Engineer: How does an antibody grip a patch rich in lysine, arginine and asparagine, where polar contacts must repay the cost of displacing water? The target is a NUMOD1 domain-containing DNA-binding protein from Mammaliicoccus.

Target sequence: MEFNITELNNLLKNYYKSKAEMARSLNISKSHLDKVLKGEGIGVKVIEGLKKECLIHNLEFAELTIPPKLILENQIVKSIEIIDSNNEVLASISSRDIIIKEGLDVLFNY

Starting Fv: VH: EVKLQESGPSLVKPSQTLSLTCSVTGDTDTVYAWSWIRQFPGNRLEYMGFVVENGNTYYNPSLKSRISITRDTSKNQYYLDLNSVTTEDTAVYYCANGDLEYWGQGTTVTVSS VL: DIELTQSPATLSVTPGNSVSISCRASQSLESSDGDNELFWYQQKSHESPRLLIKYNDELASGIPSRFSGSGSGTDFTLSINSVETEDLAVYFCQQELDDIPTFGGGTKLEIK

Analyst: Every structure and binding effect here is a computed prediction, not a measurement. Numbering runs sequentially along each chain, and residues not marked heavy or light are the target's.

Engineer: The starting design is the baseline. What about tyrosine in place of heavy Glu53, which grazes Lys13 and Asn14 from CDR-H2?

Analyst: It ranks about the same, so the baseline stays. The ring rests against both residues, apparently to little benefit.

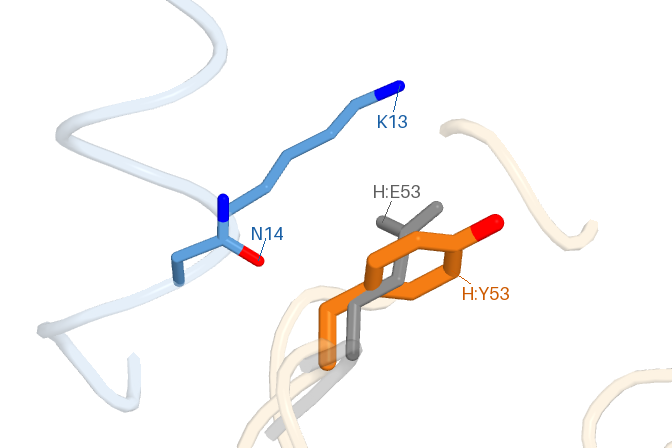
Tyrosine in place of heavy Glu53 near Lys13 and Asn14, with old side chains gray, new ones orange and target residues blue. Throughout, dashed lines are the polar contacts of just the one model drawn; the text goes by what most predictions agree on, which may be fewer bonds.

Engineer: In the light chain, take asparagine in place of Asp35, phenylalanine in place of Tyr55 and glutamate in place of Asp99. Asp35 brushes Lys30, Tyr55 leans on it, and Asp99 skims Lys17.

Analyst: Predicted affinity is level. Light Glu99 makes a backbone hydrogen bond to Lys17 but approaches Glu21, another acid, while the other two lose Lys30. Gains and losses may cancel.

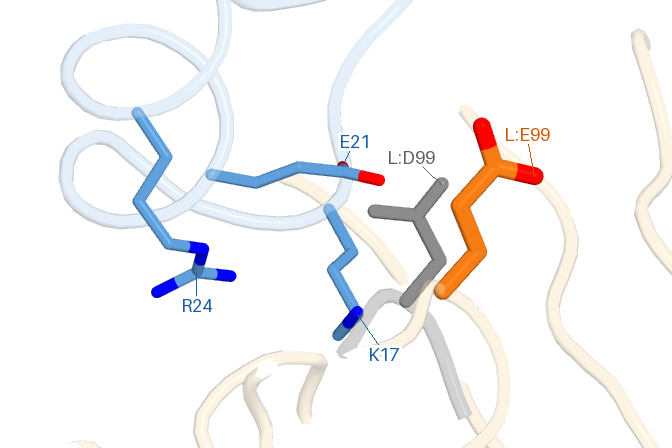
Glutamate in place of light Asp99, with Lys17, Glu21 and Arg24.

Engineer: And asparagine in place of light Asp35 alone?

Analyst: The ranking holds. The faint Lys30 contact disappears while heavy Tyr32 picks up Ser18 and Lys19, so this charge seems dispensable here.

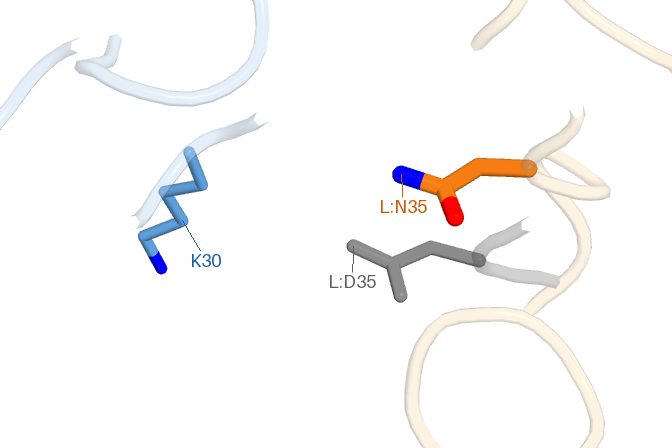
Asparagine in place of light Asp35, beside Lys30.

Engineer: Consider tryptophan in place of heavy Glu53 with, in the light chain, histidine in place of Asp33, glutamine in place of Glu37 and aspartate in place of Tyr55. Light Asp33 touches Ile28 and hydrogen-bonds to Ser29's backbone; light Glu37 pairs with Arg24.

Analyst: No clear change is predicted. Heavy Trp53 meets Asn14, and light His33 bonds to Ile28's backbone. Light Asp55 gains a salt bridge to Lys30 as light Gln37 surrenders the one to Arg24, plausibly an even trade.

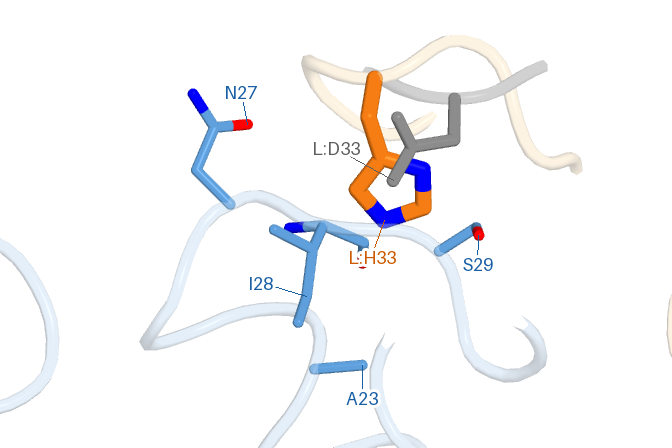
Histidine in place of light Asp33, with Ala23, Asn27, Ile28 and Ser29.

Engineer: What of methionine in place of light Asp33, arginine in place of light Tyr55 and asparagine in place of light Leu97, which just reaches Arg24?

Analyst: This step ranks alongside the baseline. Its binding geometry is too uncertain to interpret.

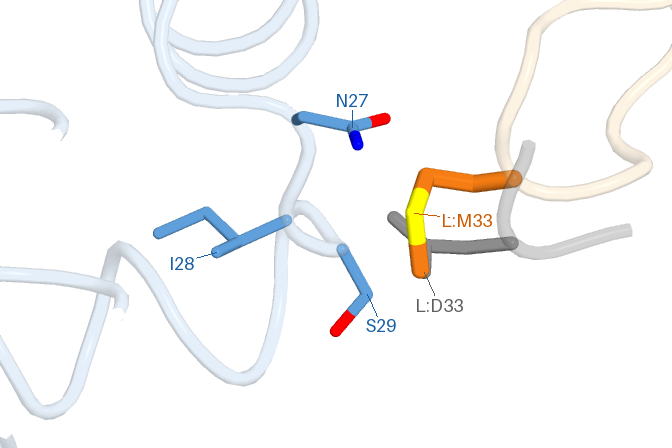
Methionine in place of light Asp33, with Asn27, Ile28 and Ser29.

Engineer: Back at those light positions facing Arg24 and Lys30, how about tyrosine in place of Glu37, glycine in place of Tyr55 and valine in place of Leu97?

Analyst: Predicted affinity stays put. Light Tyr37 covers Ala20 and Arg24, light Val97 bonds to Arg24 through its backbone, and light Asp99 takes over the salt bridge. Losing light Tyr55's contact with Lys30 may offset this.

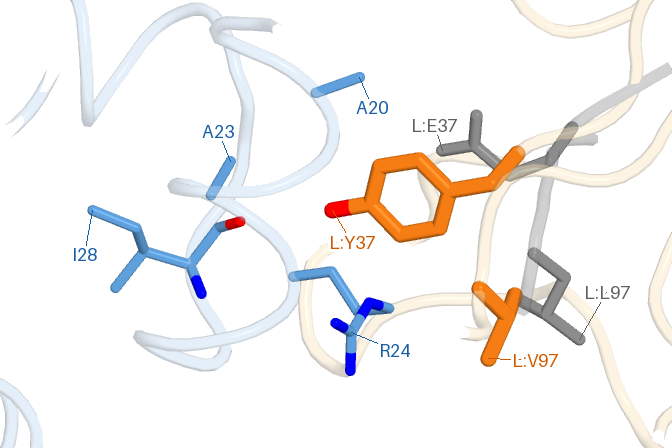
Tyrosine in place of light Glu37 and valine in place of light Leu97, with Ala20, Ala23, Arg24 and Ile28.

Engineer: Suppose isoleucine goes in place of heavy Glu53, heavy Gly98 and light Leu97, with aspartate in place of light Glu96. Heavy Gly98 grazes Lys17; light Glu96 salt-bridges it and makes a backbone hydrogen bond to Arg24.

Analyst: That ranks worse and is dropped. No reliable arrangement emerges, so contacts cannot identify the cause.

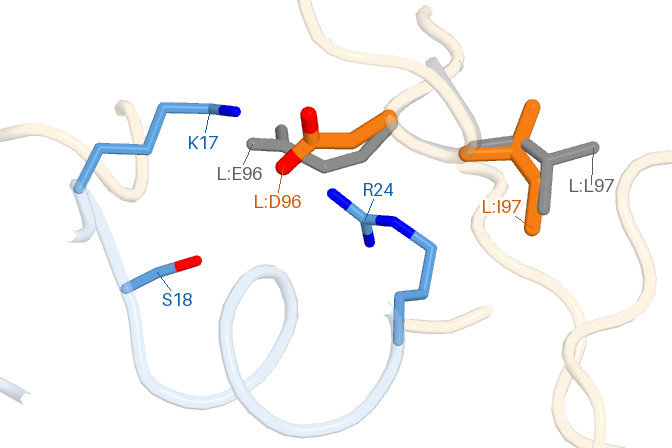
Aspartate in place of light Glu96 and isoleucine in place of light Leu97, laid onto the earlier pose, with Lys17, Ser18 and Arg24.

Engineer: What does aspartate in place of light Glu96 do by itself?

Analyst: Predicted affinity rises, making this the baseline. The shorter CDR-L3 acid bridges both Lys17 and Arg24, which probably outweighs light Asp33's lost bond to Ser29.

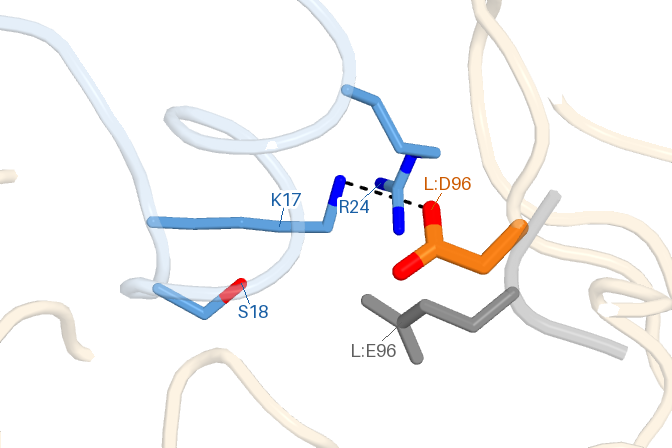
Aspartate in place of light Glu96, with Lys17, Ser18 and Arg24.

Engineer: Next come serine in place of heavy Val31, arginine in place of heavy Asn56, tyrosine in place of light Glu37 and glutamate in place of light Asp96. Heavy Val31 has no lasting contact, heavy Asn56 bonds to Asn14's backbone, and both light acids pair with Arg24.

Analyst: The set ranks better and is carried forward. Heavy Arg56 bonds to Tyr15's backbone and salt-bridges Glu21, while heavy Ser31 brushes Lys13. Light Tyr37 lies against Ala20 and Arg24; light Glu96 keeps Lys17 and adds Ser18 and Ala20. This broader coverage may compensate for the lost Arg24 salt bridges, though no mutation can be credited alone.

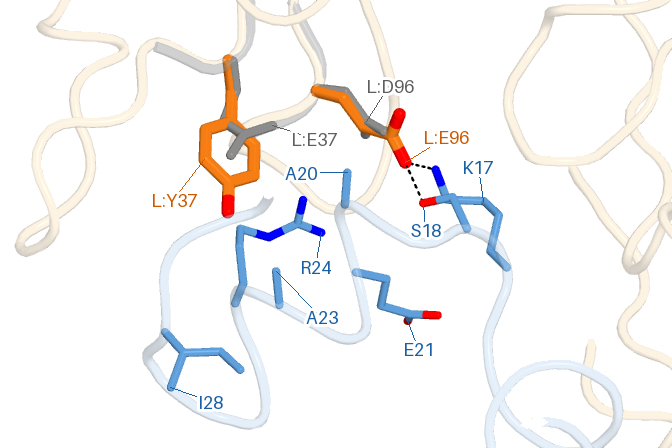
Glutamate in place of light Asp96 and tyrosine in place of light Glu37, the old binder laid onto the new pose, with Lys17, Ser18, Ala20, Glu21 and Arg24.

Engineer: Take threonine in place of heavy Val52, which sits against Tyr15 and Tyr16, plus light mutations: isoleucine in place of Ser32, tyrosine in place of Leu97 and asparagine in place of Asp98. These respectively bond to Asn27, bond to Arg24 and skim Arg24.

Analyst: The ranking is essentially unmoved. All the new residues make only glancing contact, but heavy Tyr47 and Gly98 engage Lys17, perhaps compensating.

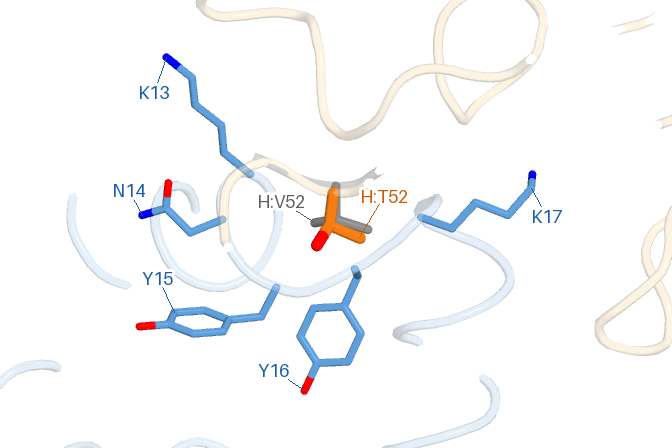
Threonine in place of heavy Val52, with the stretch from Lys13 to Lys17.

Engineer: Heavy Glu53 now rests on Lys13 and Asn14. How does tyrosine in its place fare on this baseline?

Analyst: Predicted affinity is about unchanged. It meets the same partners, so the ring seems to add little.

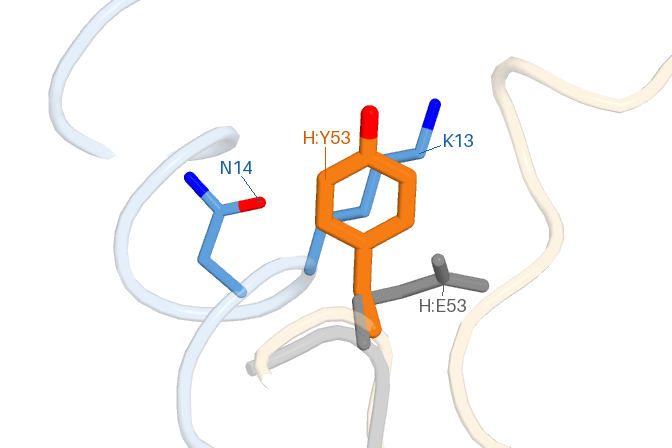
Tyrosine in place of heavy Glu53, with Lys13 and Asn14.

Engineer: What if the heavy chain takes threonine in place of Val52 and tyrosine in place of Glu53, plus serine in place of Thr30 and aspartate in place of Glu101, both lacking stable target contacts?

Analyst: Together they rank better and become the baseline. Heavy Thr52 retains Tyr15 and Tyr16 and hydrogen-bonds to Asn14's backbone, heavy Tyr53 touches Asn14, and the others stay unengaged. The hydroxyl may help, but earlier steps containing either CDR-H2 mutation were neutral, so context seems to matter.

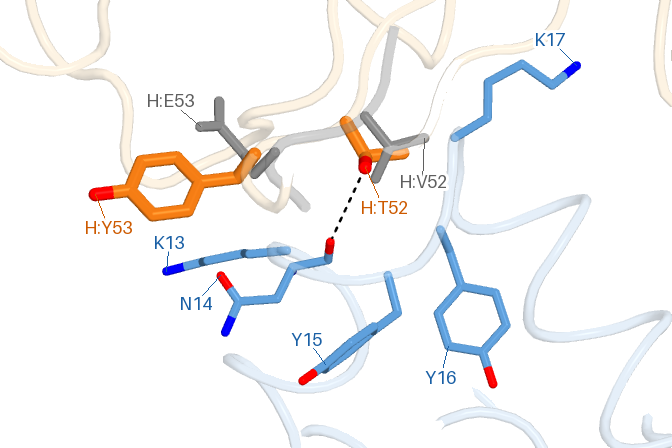
Threonine in place of heavy Val52 and tyrosine in place of heavy Glu53, along Lys13 to Lys17.

Engineer: And glutamine in place of heavy Thr28, aspartate in place of heavy Asn54 and leucine in place of light Ile100? Only heavy Asn54 holds the target, touching Asn14 and Tyr15 with a backbone-to-backbone bond to Asn14.

Analyst: Predicted affinity rises, and these are kept. Heavy Asp54 preserves those contacts, heavy Gln28 brushes Lys13, and light Leu100 stays clear. Heavy Tyr47 and Gly98 engage Lys17 while light Asp33 loses bonds to Ile28 and Lys45, leaving the cause unclear.

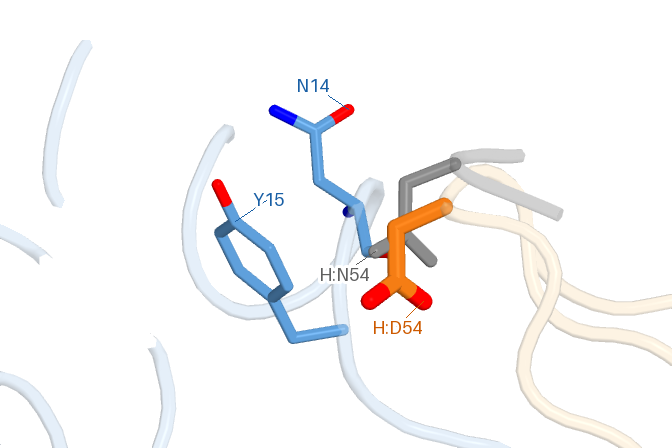
Aspartate in place of heavy Asn54, with Asn14 and Tyr15.

Engineer: Now tyrosine in place of heavy Phe50, methionine in place of heavy Leu100 and glutamate in place of light Asp33? The first leans on Lys17, the second grazes it, and the third touches Ile28 and Ser29.

Analyst: This ranks better and takes over as baseline. Those contacts persist, and light Glu33 also reaches Asn27. Its extra length may contribute, but the effects are not separated.

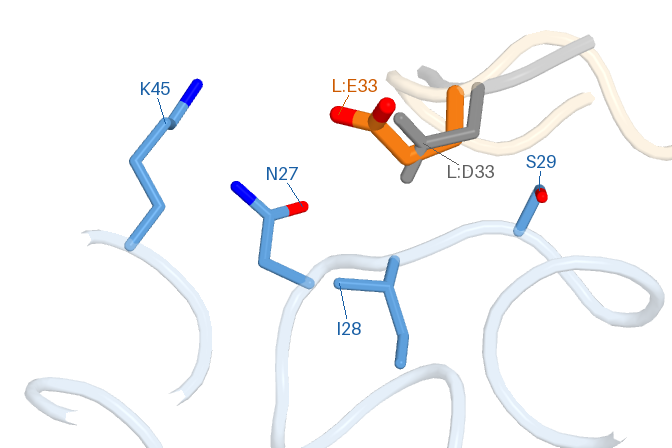
Glutamate in place of light Asp33, with Asn27, Ile28, Ser29 and Lys45.

Engineer: Consider histidine in place of heavy Ser31, tyrosine in place of heavy Ser35 and aspartate in place of light Glu33. Heavy Ser31 now touches Leu12 and bonds to the Tyr16 and Lys17 backbones; heavy Ser35 skims Lys17.

Analyst: Predicted affinity falls sharply, so the baseline stands. Heavy His31 merely brushes Lys13, heavy Tyr35 still only skims Lys17, and light Asp33 misses Asn27. Heavy Tyr47 and Gly98 release Lys17, suggesting that added bulk disturbs the fit.

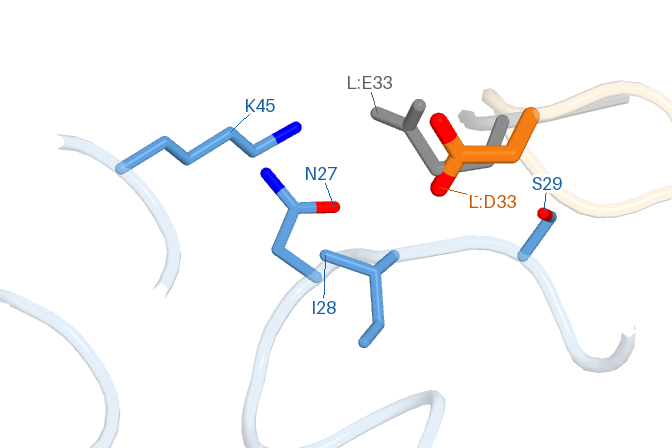
Aspartate in place of light Glu33, with Asn27, Ile28, Ser29 and Lys45.

Engineer: What about proline in place of heavy Gly98, whose CDR-H3 backbone hydrogen-bonds to Lys17?

Analyst: It ranks far worse and is discarded. That bond vanishes, along with heavy Ser31's hold on Leu12, Tyr16 and Lys17. Proline restricts backbone angles and probably reshapes the loop.

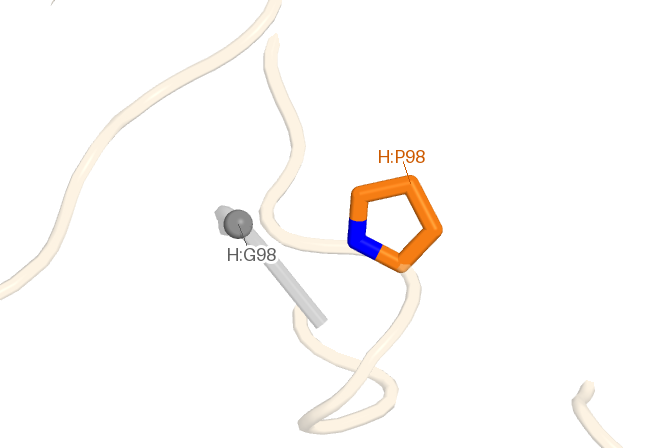
Proline in place of heavy Gly98, the old binder laid onto the new pose.

Engineer: Take proline in place of heavy Asp29, arginine in place of heavy Tyr32, and glutamate in place of both light Ser32 and light Tyr55. In order, they graze Asn9 and Lys19, hold Lys13, bond to Asn27, and cover Ala20 and Lys30.

Analyst: Predicted affinity falls, and the baseline remains. Heavy Arg32 keeps Lys13, but heavy Pro29 disengages, light Glu32 loses the Asn27 bond, and light Glu55 and Glu96 lose Ala20. Those losses plausibly add up.

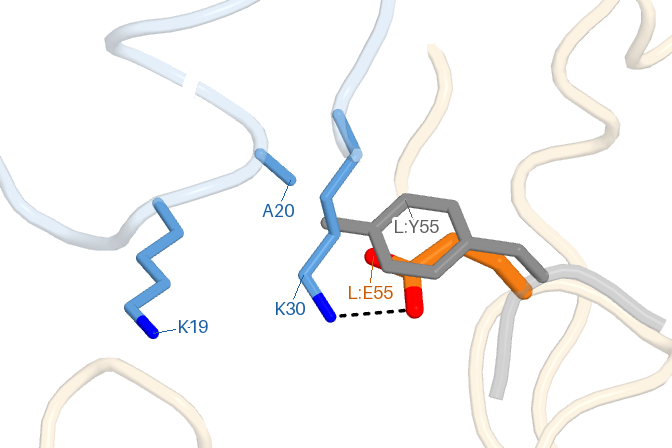
Glutamate in place of light Tyr55, with Lys19, Ala20 and Lys30.

Engineer: Which design is best overall?

Analyst: The baseline that gained heavy Tyr50, heavy Met100 and light Glu33. It ranks far better than the start, with a confidently predicted interface.

Its sequence: VH: EVKLQESGPSLVKPSQTLSLTCSVTGDQDSSYAWSWIRQFPGNRLEYMGYVTYDGRTYYNPSLKSRISITRDTSKNQYYLDLNSVTTEDTAVYYCANGDMDYWGQGTTVTVSS VL: DIELTQSPATLSVTPGNSVSISCRASQSLESSEGDNYLFWYQQKSHESPRLLIKYNDELASGIPSRFSGSGSGTDFTLSINSVETEDLAVYFCQQELDDLPTFGGGTKLEIK

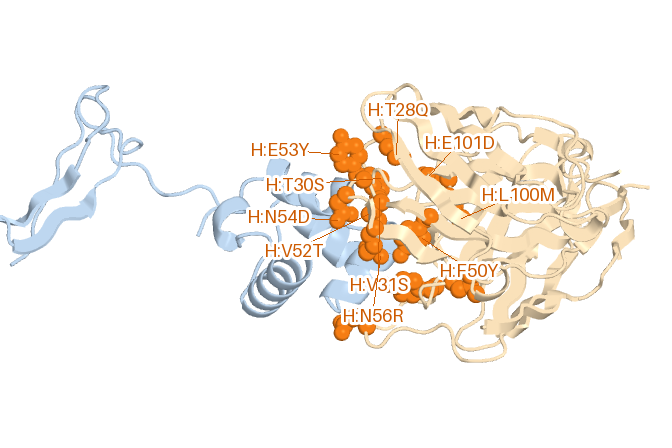
The final complex, target pale blue and binder pale orange, with side chains that differ from the start as orange spheres.

Engineer: What does this target want from a binder?

Analyst: The predictions favor enclosing Lys17 with an acid at light 96, aromatics at heavy 47 and 50, and glycine at heavy 98. Small hydroxyl residues suit heavy 31 and 52 along the Leu12 to Lys17 stretch, where heavy Tyr32 and Asp54 add backbone bonds. Heavy Arg56 complements Glu21. Light tyrosines at 37 and 55 cover Ala20, Arg24 and Lys30, while light Ser32 and Glu33 meet the Asn27 loop.

They disfavor proline at heavy 98 and, less certainly because other mutations came along, bulk at heavy 31, 35 and 98. Adding acids does not reliably help, even against this basic surface.